Interviewer: The site on this bacterial LuxR family transcriptional regulator mixes oily helical surface with charged side chains and loops. How does a small protein satisfy both kinds of chemistry?

The target is: MGQIFKLTNREYQVLELLSKGLKDFDIALCLQIELETVKSHNKNVFRKLNVRNRAEAVLYCINNMPFKNEE

The starting minibinder, 86 residues long, is: SEEAEELERQIRELRAEKRRIRRIREALISFMQSIISHSHGDDDDDDEPIVSLFASIYNRAYDDYERIRRELKKLKKELKKLKKSQ

Folding the sequences together gives this model.
Amino acid sequence: MGQIFKLTNREYQVLELLSKGLKDFDIALCLQIELETVKSHNKNVFRKLNVRNRAEAVLYCINNMPFKNEE
Amino acid sequence: SEEAEELERQIRELRAEKRRIRRIREALISFMQSIISHSHGDDDDDDEPIVSLFASIYNRAYDDYERIRRELKKLKKELKKLKKSQ
């Protein structure tokens, strides 16, 4: 079980944006930080979620998005 | 009544659309799992364009599914209210 409560506020923002399909360059623009800083946050996020890459991080977010009653 | 029949038709159409969107989401998840199984581990930047496109499409489908779910709830409530007032 991944536990995203250990992410810093900035790391959470980065994860949320990348899970919505933003590329690192766009995340950097959105958060008004350097591209290198986004890449550093990505590596910290992947490590904290125990995932190896962007694809796994996105799938992690998909599996933890709430689907309410189907009905 | 004609109004009830129209609501029932709208509900049926939204239910069909909801099922179609659910199948698309399932296919997208299967596609992402295939990307992961063919990944060379830590090659994050090589997959960025395709992963970003997938995440964008998935999130749009998720938002549409939730919008339809809310609309269905509203229409079912309207139909029940209409039938009660006959």

Designer: We can follow that through mutations to the binder, comparing each variant with the reference, the best design so far. Every structure and binding outcome here is computed, not measured.

Interviewer: What does Y58K do? Tyr58, in the binder's second helix, rests on target Ile62.

Designer: It is predicted to bind much more weakly. Lysine hydrogen-bonds to target Ser19 and reaches Cys61, Ile62 and Met65, but binder Met32 and Ile36 lose target Ala55. A charge in these oily surroundings probably costs more than the added contacts repay.

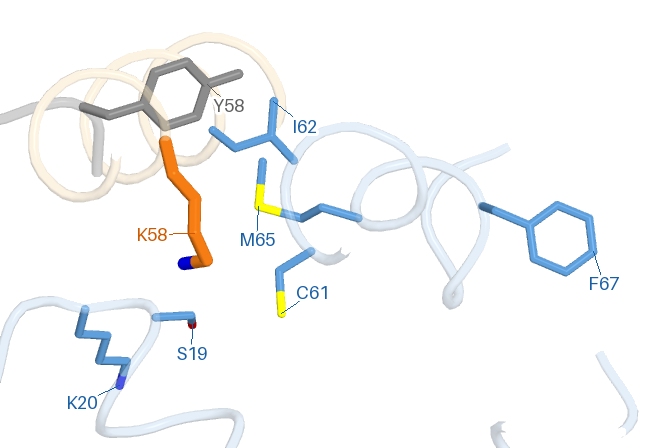
Y58K near target Ser19, Cys61, Ile62 and Met65, with the old side chain gray, the new one orange and target residues blue. Only one of the repeated predictions is pictured each time, with dashes for its possible hydrogen bonds; the text counts only contacts that most of the models share.

Interviewer: And G41S? This loop glycine only grazes target Arg52 and Asn53.

Designer: Predicted binding is essentially unchanged. Serine just brushes Asn53, so the position seems peripheral.

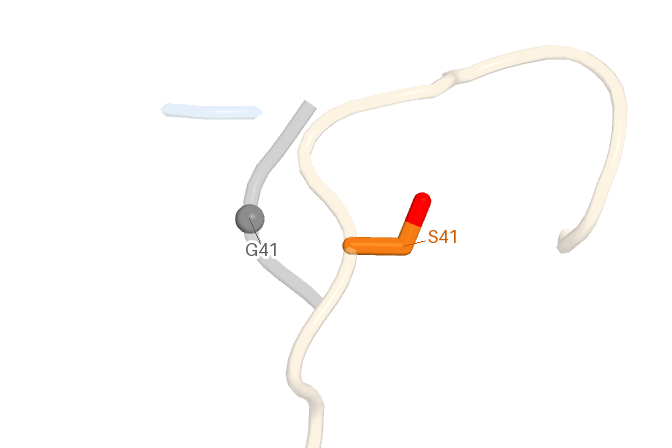
G41S, with no target residue close enough to draw.

Interviewer: Met32, in the first helix, lies against target Ala55 and Val58. What about M32R?

Designer: That is predicted to weaken binding greatly, and no reliable arrangement of the complex emerges. These nonpolar partners presumably cannot compensate for burying arginine's charge.

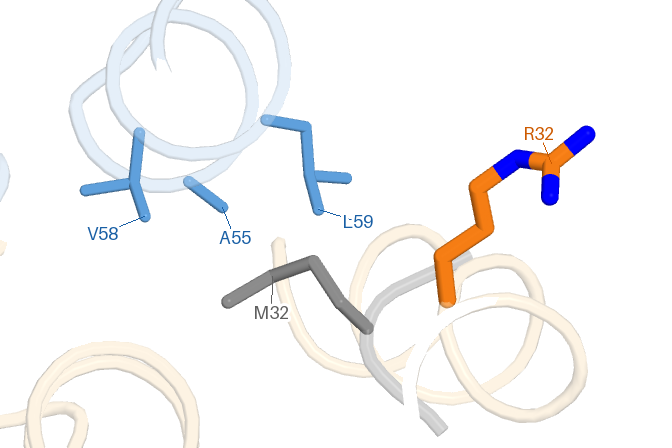
M32R beside target Ala55, Val58 and Leu59.

Interviewer: Suppose M32P is paired with E48R. Glu48, in the binder's loop, touches target Lys23, forms a salt bridge with Arg54 and hydrogen-bonds to the backbone of Asp24, close to that residue's negative charge.

Designer: The pair is predicted to bind far more weakly, with no dependable placement. Proline could disrupt the helix and arginine could repel Arg54, but their effects can't be separated.

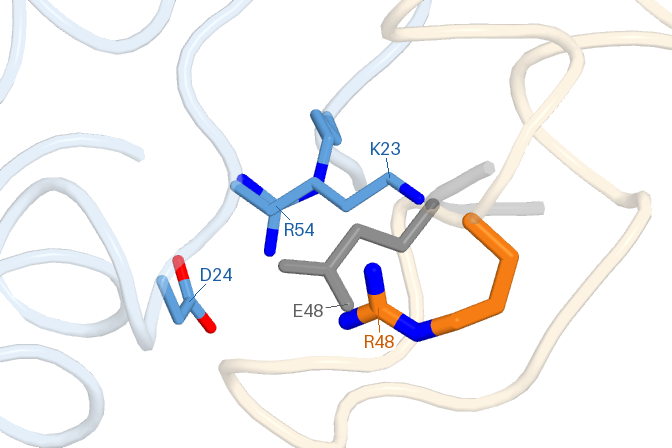
E48R near target Lys23, Asp24 and Arg54, with the variant laid onto the earlier design's pose.

Interviewer: What if E48Y alone replaces that salt-bridging glutamate?

Designer: Binding is predicted to weaken sharply. Tyrosine finds no lasting partner, and binder Ser52 loses target Lys23. A neutral ring apparently cannot replace a carboxylate that serves both Arg54 and the backbone.

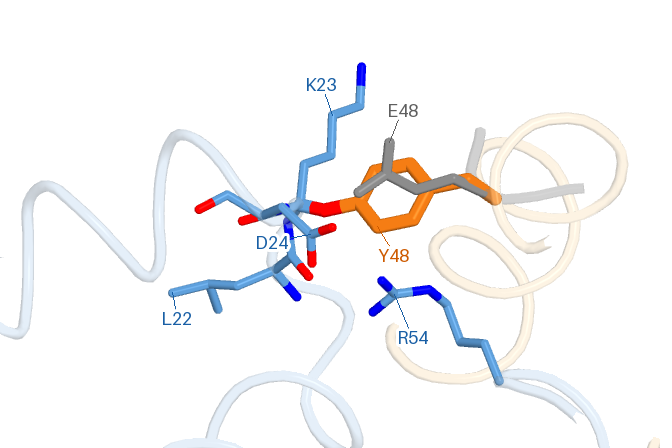
E48Y with target Leu22, Lys23, Asp24 and Arg54.

Interviewer: How about A55T with Y58L? In the second helix, Ala55 meets target Val58, while Tyr58 meets Ile62.

Designer: This variant is predicted to bind much more weakly, and its position on the target is uncertain. Branched threonine might crowd a close fit, or leucine might fill the ring's space poorly; either could be responsible.

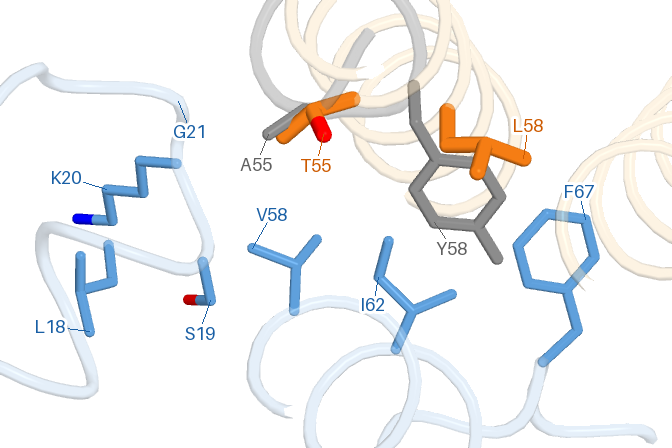
A55T and Y58L near target Leu18, Ser19, Val58 and Ile62.

Interviewer: Ser52, in the same helix, sits against target Gly21 and Lys23. What does S52E do?

Designer: It is predicted to weaken binding severely, leaving no convincing docked structure. The nearby lysine might seem inviting, but a residue facing glycine lies close to the backbone, probably with little room for glutamate.

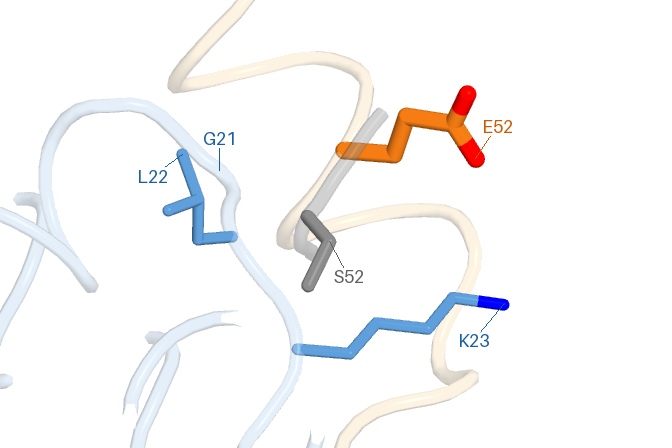
S52E beside target Gly21, Leu22 and Lys23.

Interviewer: And S52F, facing the same glycine and lysine?

Designer: It too is predicted to bind far more weakly. The ring touches target Gly21, Leu22, Lys23 and Arg54, but binder Glu48 loses Lys23 and its backbone hydrogen bond to Asp24. Bulk here seems to displace the neighboring loop.

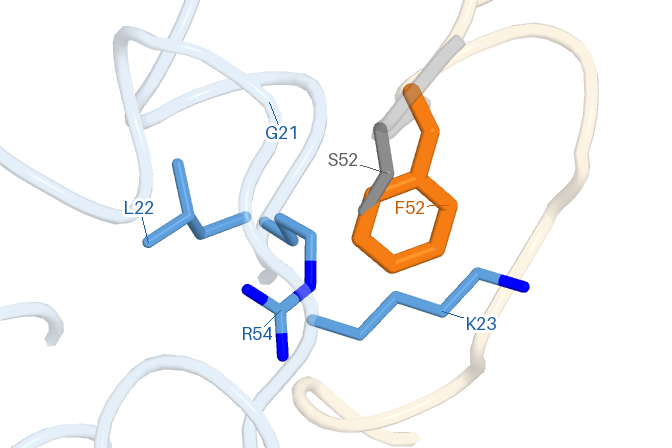
S52F among target Gly21, Leu22, Lys23 and Arg54.

Interviewer: D44K reverses a loop charge. Asp44 lies near target Asp24, touches Phe46, and holds Arg54 through a salt bridge and a backbone hydrogen bond.

Designer: Predicted binding stays about level, so the reference stands. Lysine makes no persistent contact, while binder Arg69 and Lys76 gain contacts with target Glu70 and Glu71. Those gains, or relief from repulsion by Asp24, may offset the loss.

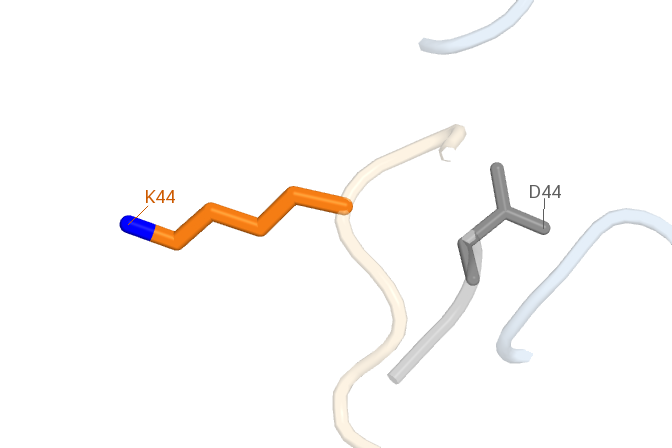
D44K, with the old binder laid onto the new pose and no target residue close enough to draw.

Interviewer: What happens with E48I, at the glutamate linking target Arg54 and the Asp24 backbone?

Designer: The variant is predicted to bind much more weakly. Isoleucine has no stable partner, and binder Asp45 loses its salt bridge to target Lys39. The glutamate may help position the whole loop.

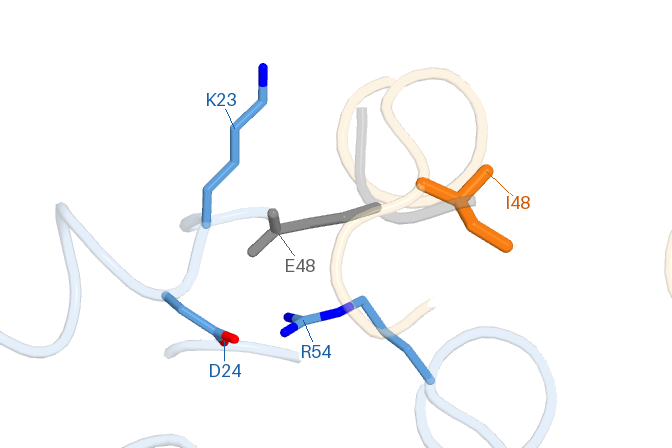
E48I near target Lys23, Asp24 and Arg54.

Interviewer: Does E48L treat those same links differently?

Designer: It is predicted to weaken binding too, though less drastically. Leucine also stays unengaged, and the same Asp45 bridge disappears. The missing carboxylate could explain both losses, but the contacts don't show why leucine costs less.

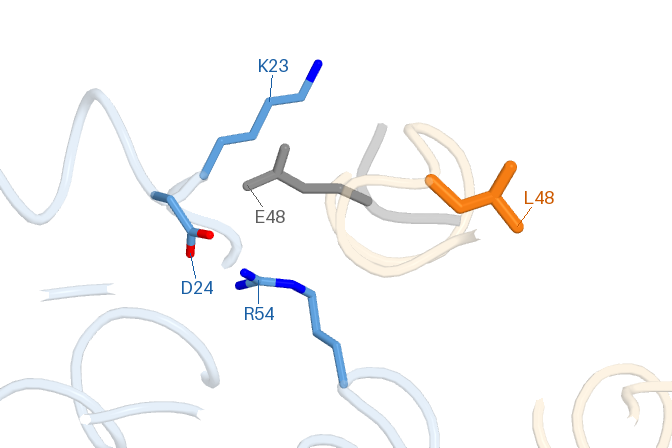
E48L near target Lys23, Asp24 and Arg54.

Interviewer: Consider I36N with S52E. Ile36, in the first helix, covers target Ala55, Glu56 and Leu59; Ser52 faces Gly21 and Lys23.

Designer: Together they are predicted to bind far more weakly, without a trustworthy binding geometry. S52E does that alone, so we learn little about asparagine.

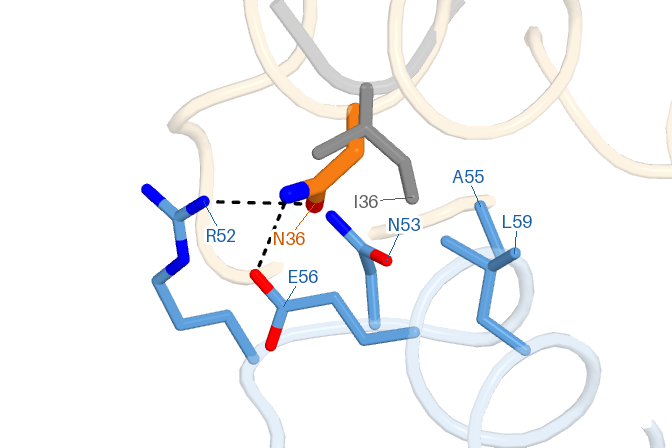
I36N near target Ala55, Glu56 and Leu59.

Interviewer: What about Y58H, at the tyrosine resting on target Ile62?

Designer: This is predicted to bind more tightly and becomes the reference. Histidine keeps Ile62 and adds target Met65. Binder Arg25 gains a hydrogen bond to the Ile62 backbone, although binder Asn59 loses one to the Ser19 backbone. A compact, largely neutral ring may let the helices settle closer without the charge lysine brings.

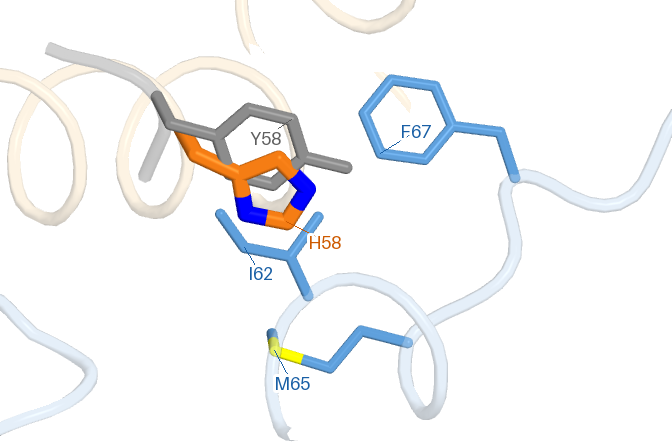
Y58H with target Ile62, Met65 and Phe67.

Interviewer: On that background, what does R69Y do? Arg69, in the second helix, touches target Glu71 and the similarly charged Lys68.

Designer: There is no appreciable change in predicted binding, and it isn't kept. Tyrosine lies against target Lys68 and Asn69, while binder Arg15 forms a salt bridge with Glu70. The target's tail seems to accept alternative partners.

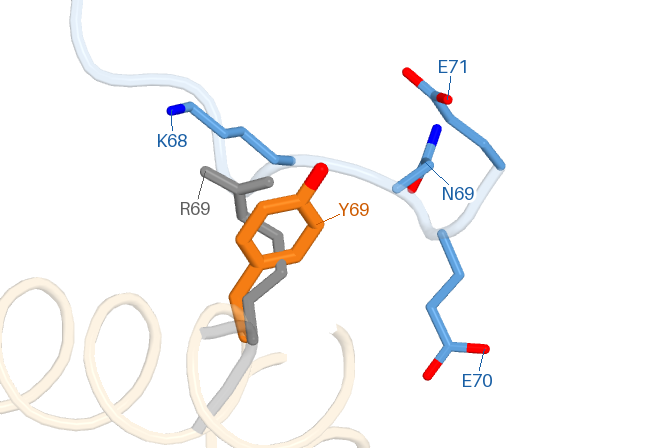
R69Y beside target Lys68, Asn69, Glu70 and Glu71.

Interviewer: And I36Q, replacing the isoleucine over target Ala55, Glu56 and Leu59?

Designer: It is predicted to weaken binding greatly. Glutamine retains only Glu56. Binder Met32 and Gln33 pick up Leu59, but a polar amide is probably a poor cover for this hydrophobic patch.

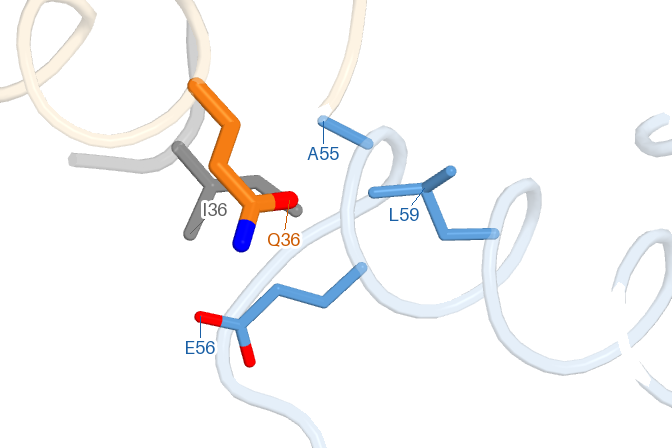
I36Q with target Ala55, Glu56 and Leu59.

Interviewer: Take R25S with A55Q. Arg25, in the first helix, touches target Phe67 and bonds to the Ile62 backbone; binder Ala55 meets target Val58.

Designer: The combination is predicted to bind much more weakly, with no credible pose. Serine may be too short to reach, and glutamine too large to fit. Neither is isolated here.

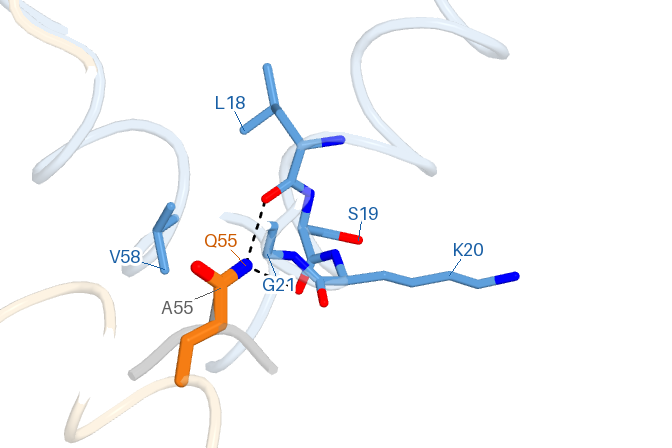
A55Q near target Leu18, Ser19, Lys20, Gly21 and Val58.

Interviewer: Ser56, in the second helix, scarcely reaches target Lys20 and Gly21. How does S56R fare?

Designer: Binding is predicted to weaken. Arginine reaches Gly21, but binder Glu48 loses target Lys23, and binder Asp45 loses Lys39. A long positive side chain may sit badly beside the target's lysines.

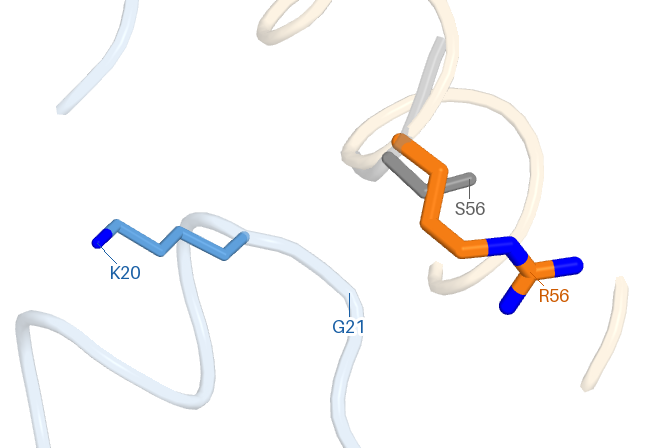
S56R beside target Lys20 and Gly21.

Interviewer: What about I21L with F31A, both in the first helix? Ile21 skims target Phe67, and Phe31 has no consistent target contact.

Designer: The pair is predicted to strengthen binding and becomes the reference. Leucine still only skims Phe67, and alanine stays clear of the target. Elsewhere, binder Met32 gains target Leu59, binder Ala61 gains Phe67, and binder Arg69 forms a salt bridge with Glu70. The helices may shift subtly, but neither mutation can be credited alone.

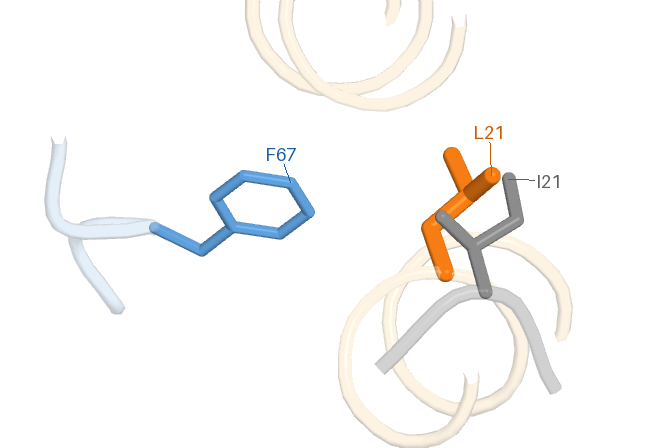
I21L beside target Phe67.

Interviewer: And I29F? Ile29, also in the first helix, nestles against target Leu59 and Ile62.

Designer: It is predicted to bind far more weakly. Phenylalanine keeps both partners and adds target Asn63, so the contacts don't explain the loss. The ring may simply fit less comfortably.

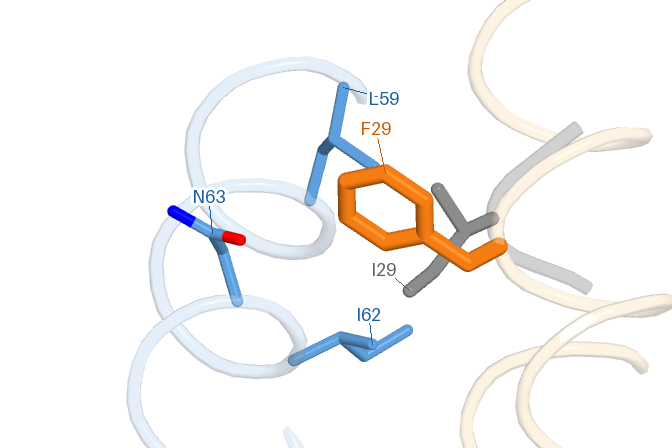
I29F with target Leu59, Ile62 and Asn63.

Interviewer: Which design comes out best overall?

Designer: The one carrying I21L, F31A and Y58H, which is predicted to bind much more tightly than the start.

Its sequence is: SEEAEELERQIRELRAEKRRLRRIREALISAMQSIISHSHGDDDDDDEPIVSLFASIHNRAYDDYERIRRELKKLKKELKKLKKSQ

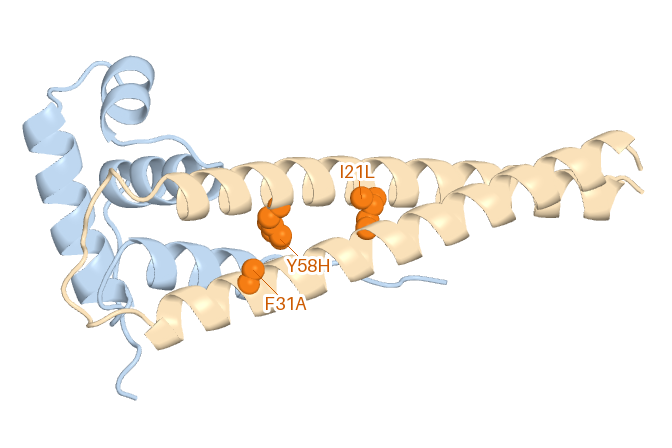
The final complex, with the target pale blue, the binder pale orange and side chains that differ from the start as orange spheres.

Interviewer: So what does this target want from a binder?

Designer: The predictions favor a closely fitted nonpolar face over target Ala55, Val58, Leu59 and Ile62, supplied by binder Ile29, Met32, Ile36, Val51 and Ala55. They favor the compact ring of binder His58 against target Ile62, Met65 and Phe67, with binder Arg25 and Tyr62 also meeting Phe67, and a small residue at binder position 52, opposite target Gly21.

They also favor an acidic binder loop near target Arg54 and the Asp24 backbone. Every replacement of Glu48 is predicted to weaken binding, although in the final model binder Asp46 makes those contacts instead. Binder positions 41, 44 and 69 tolerate the changes tried.

What they disfavor is charge at binder positions 32 and 58, a polar amide at 36, and extra bulk at 29, 52 or 56, even when the larger side chain touches more of the target.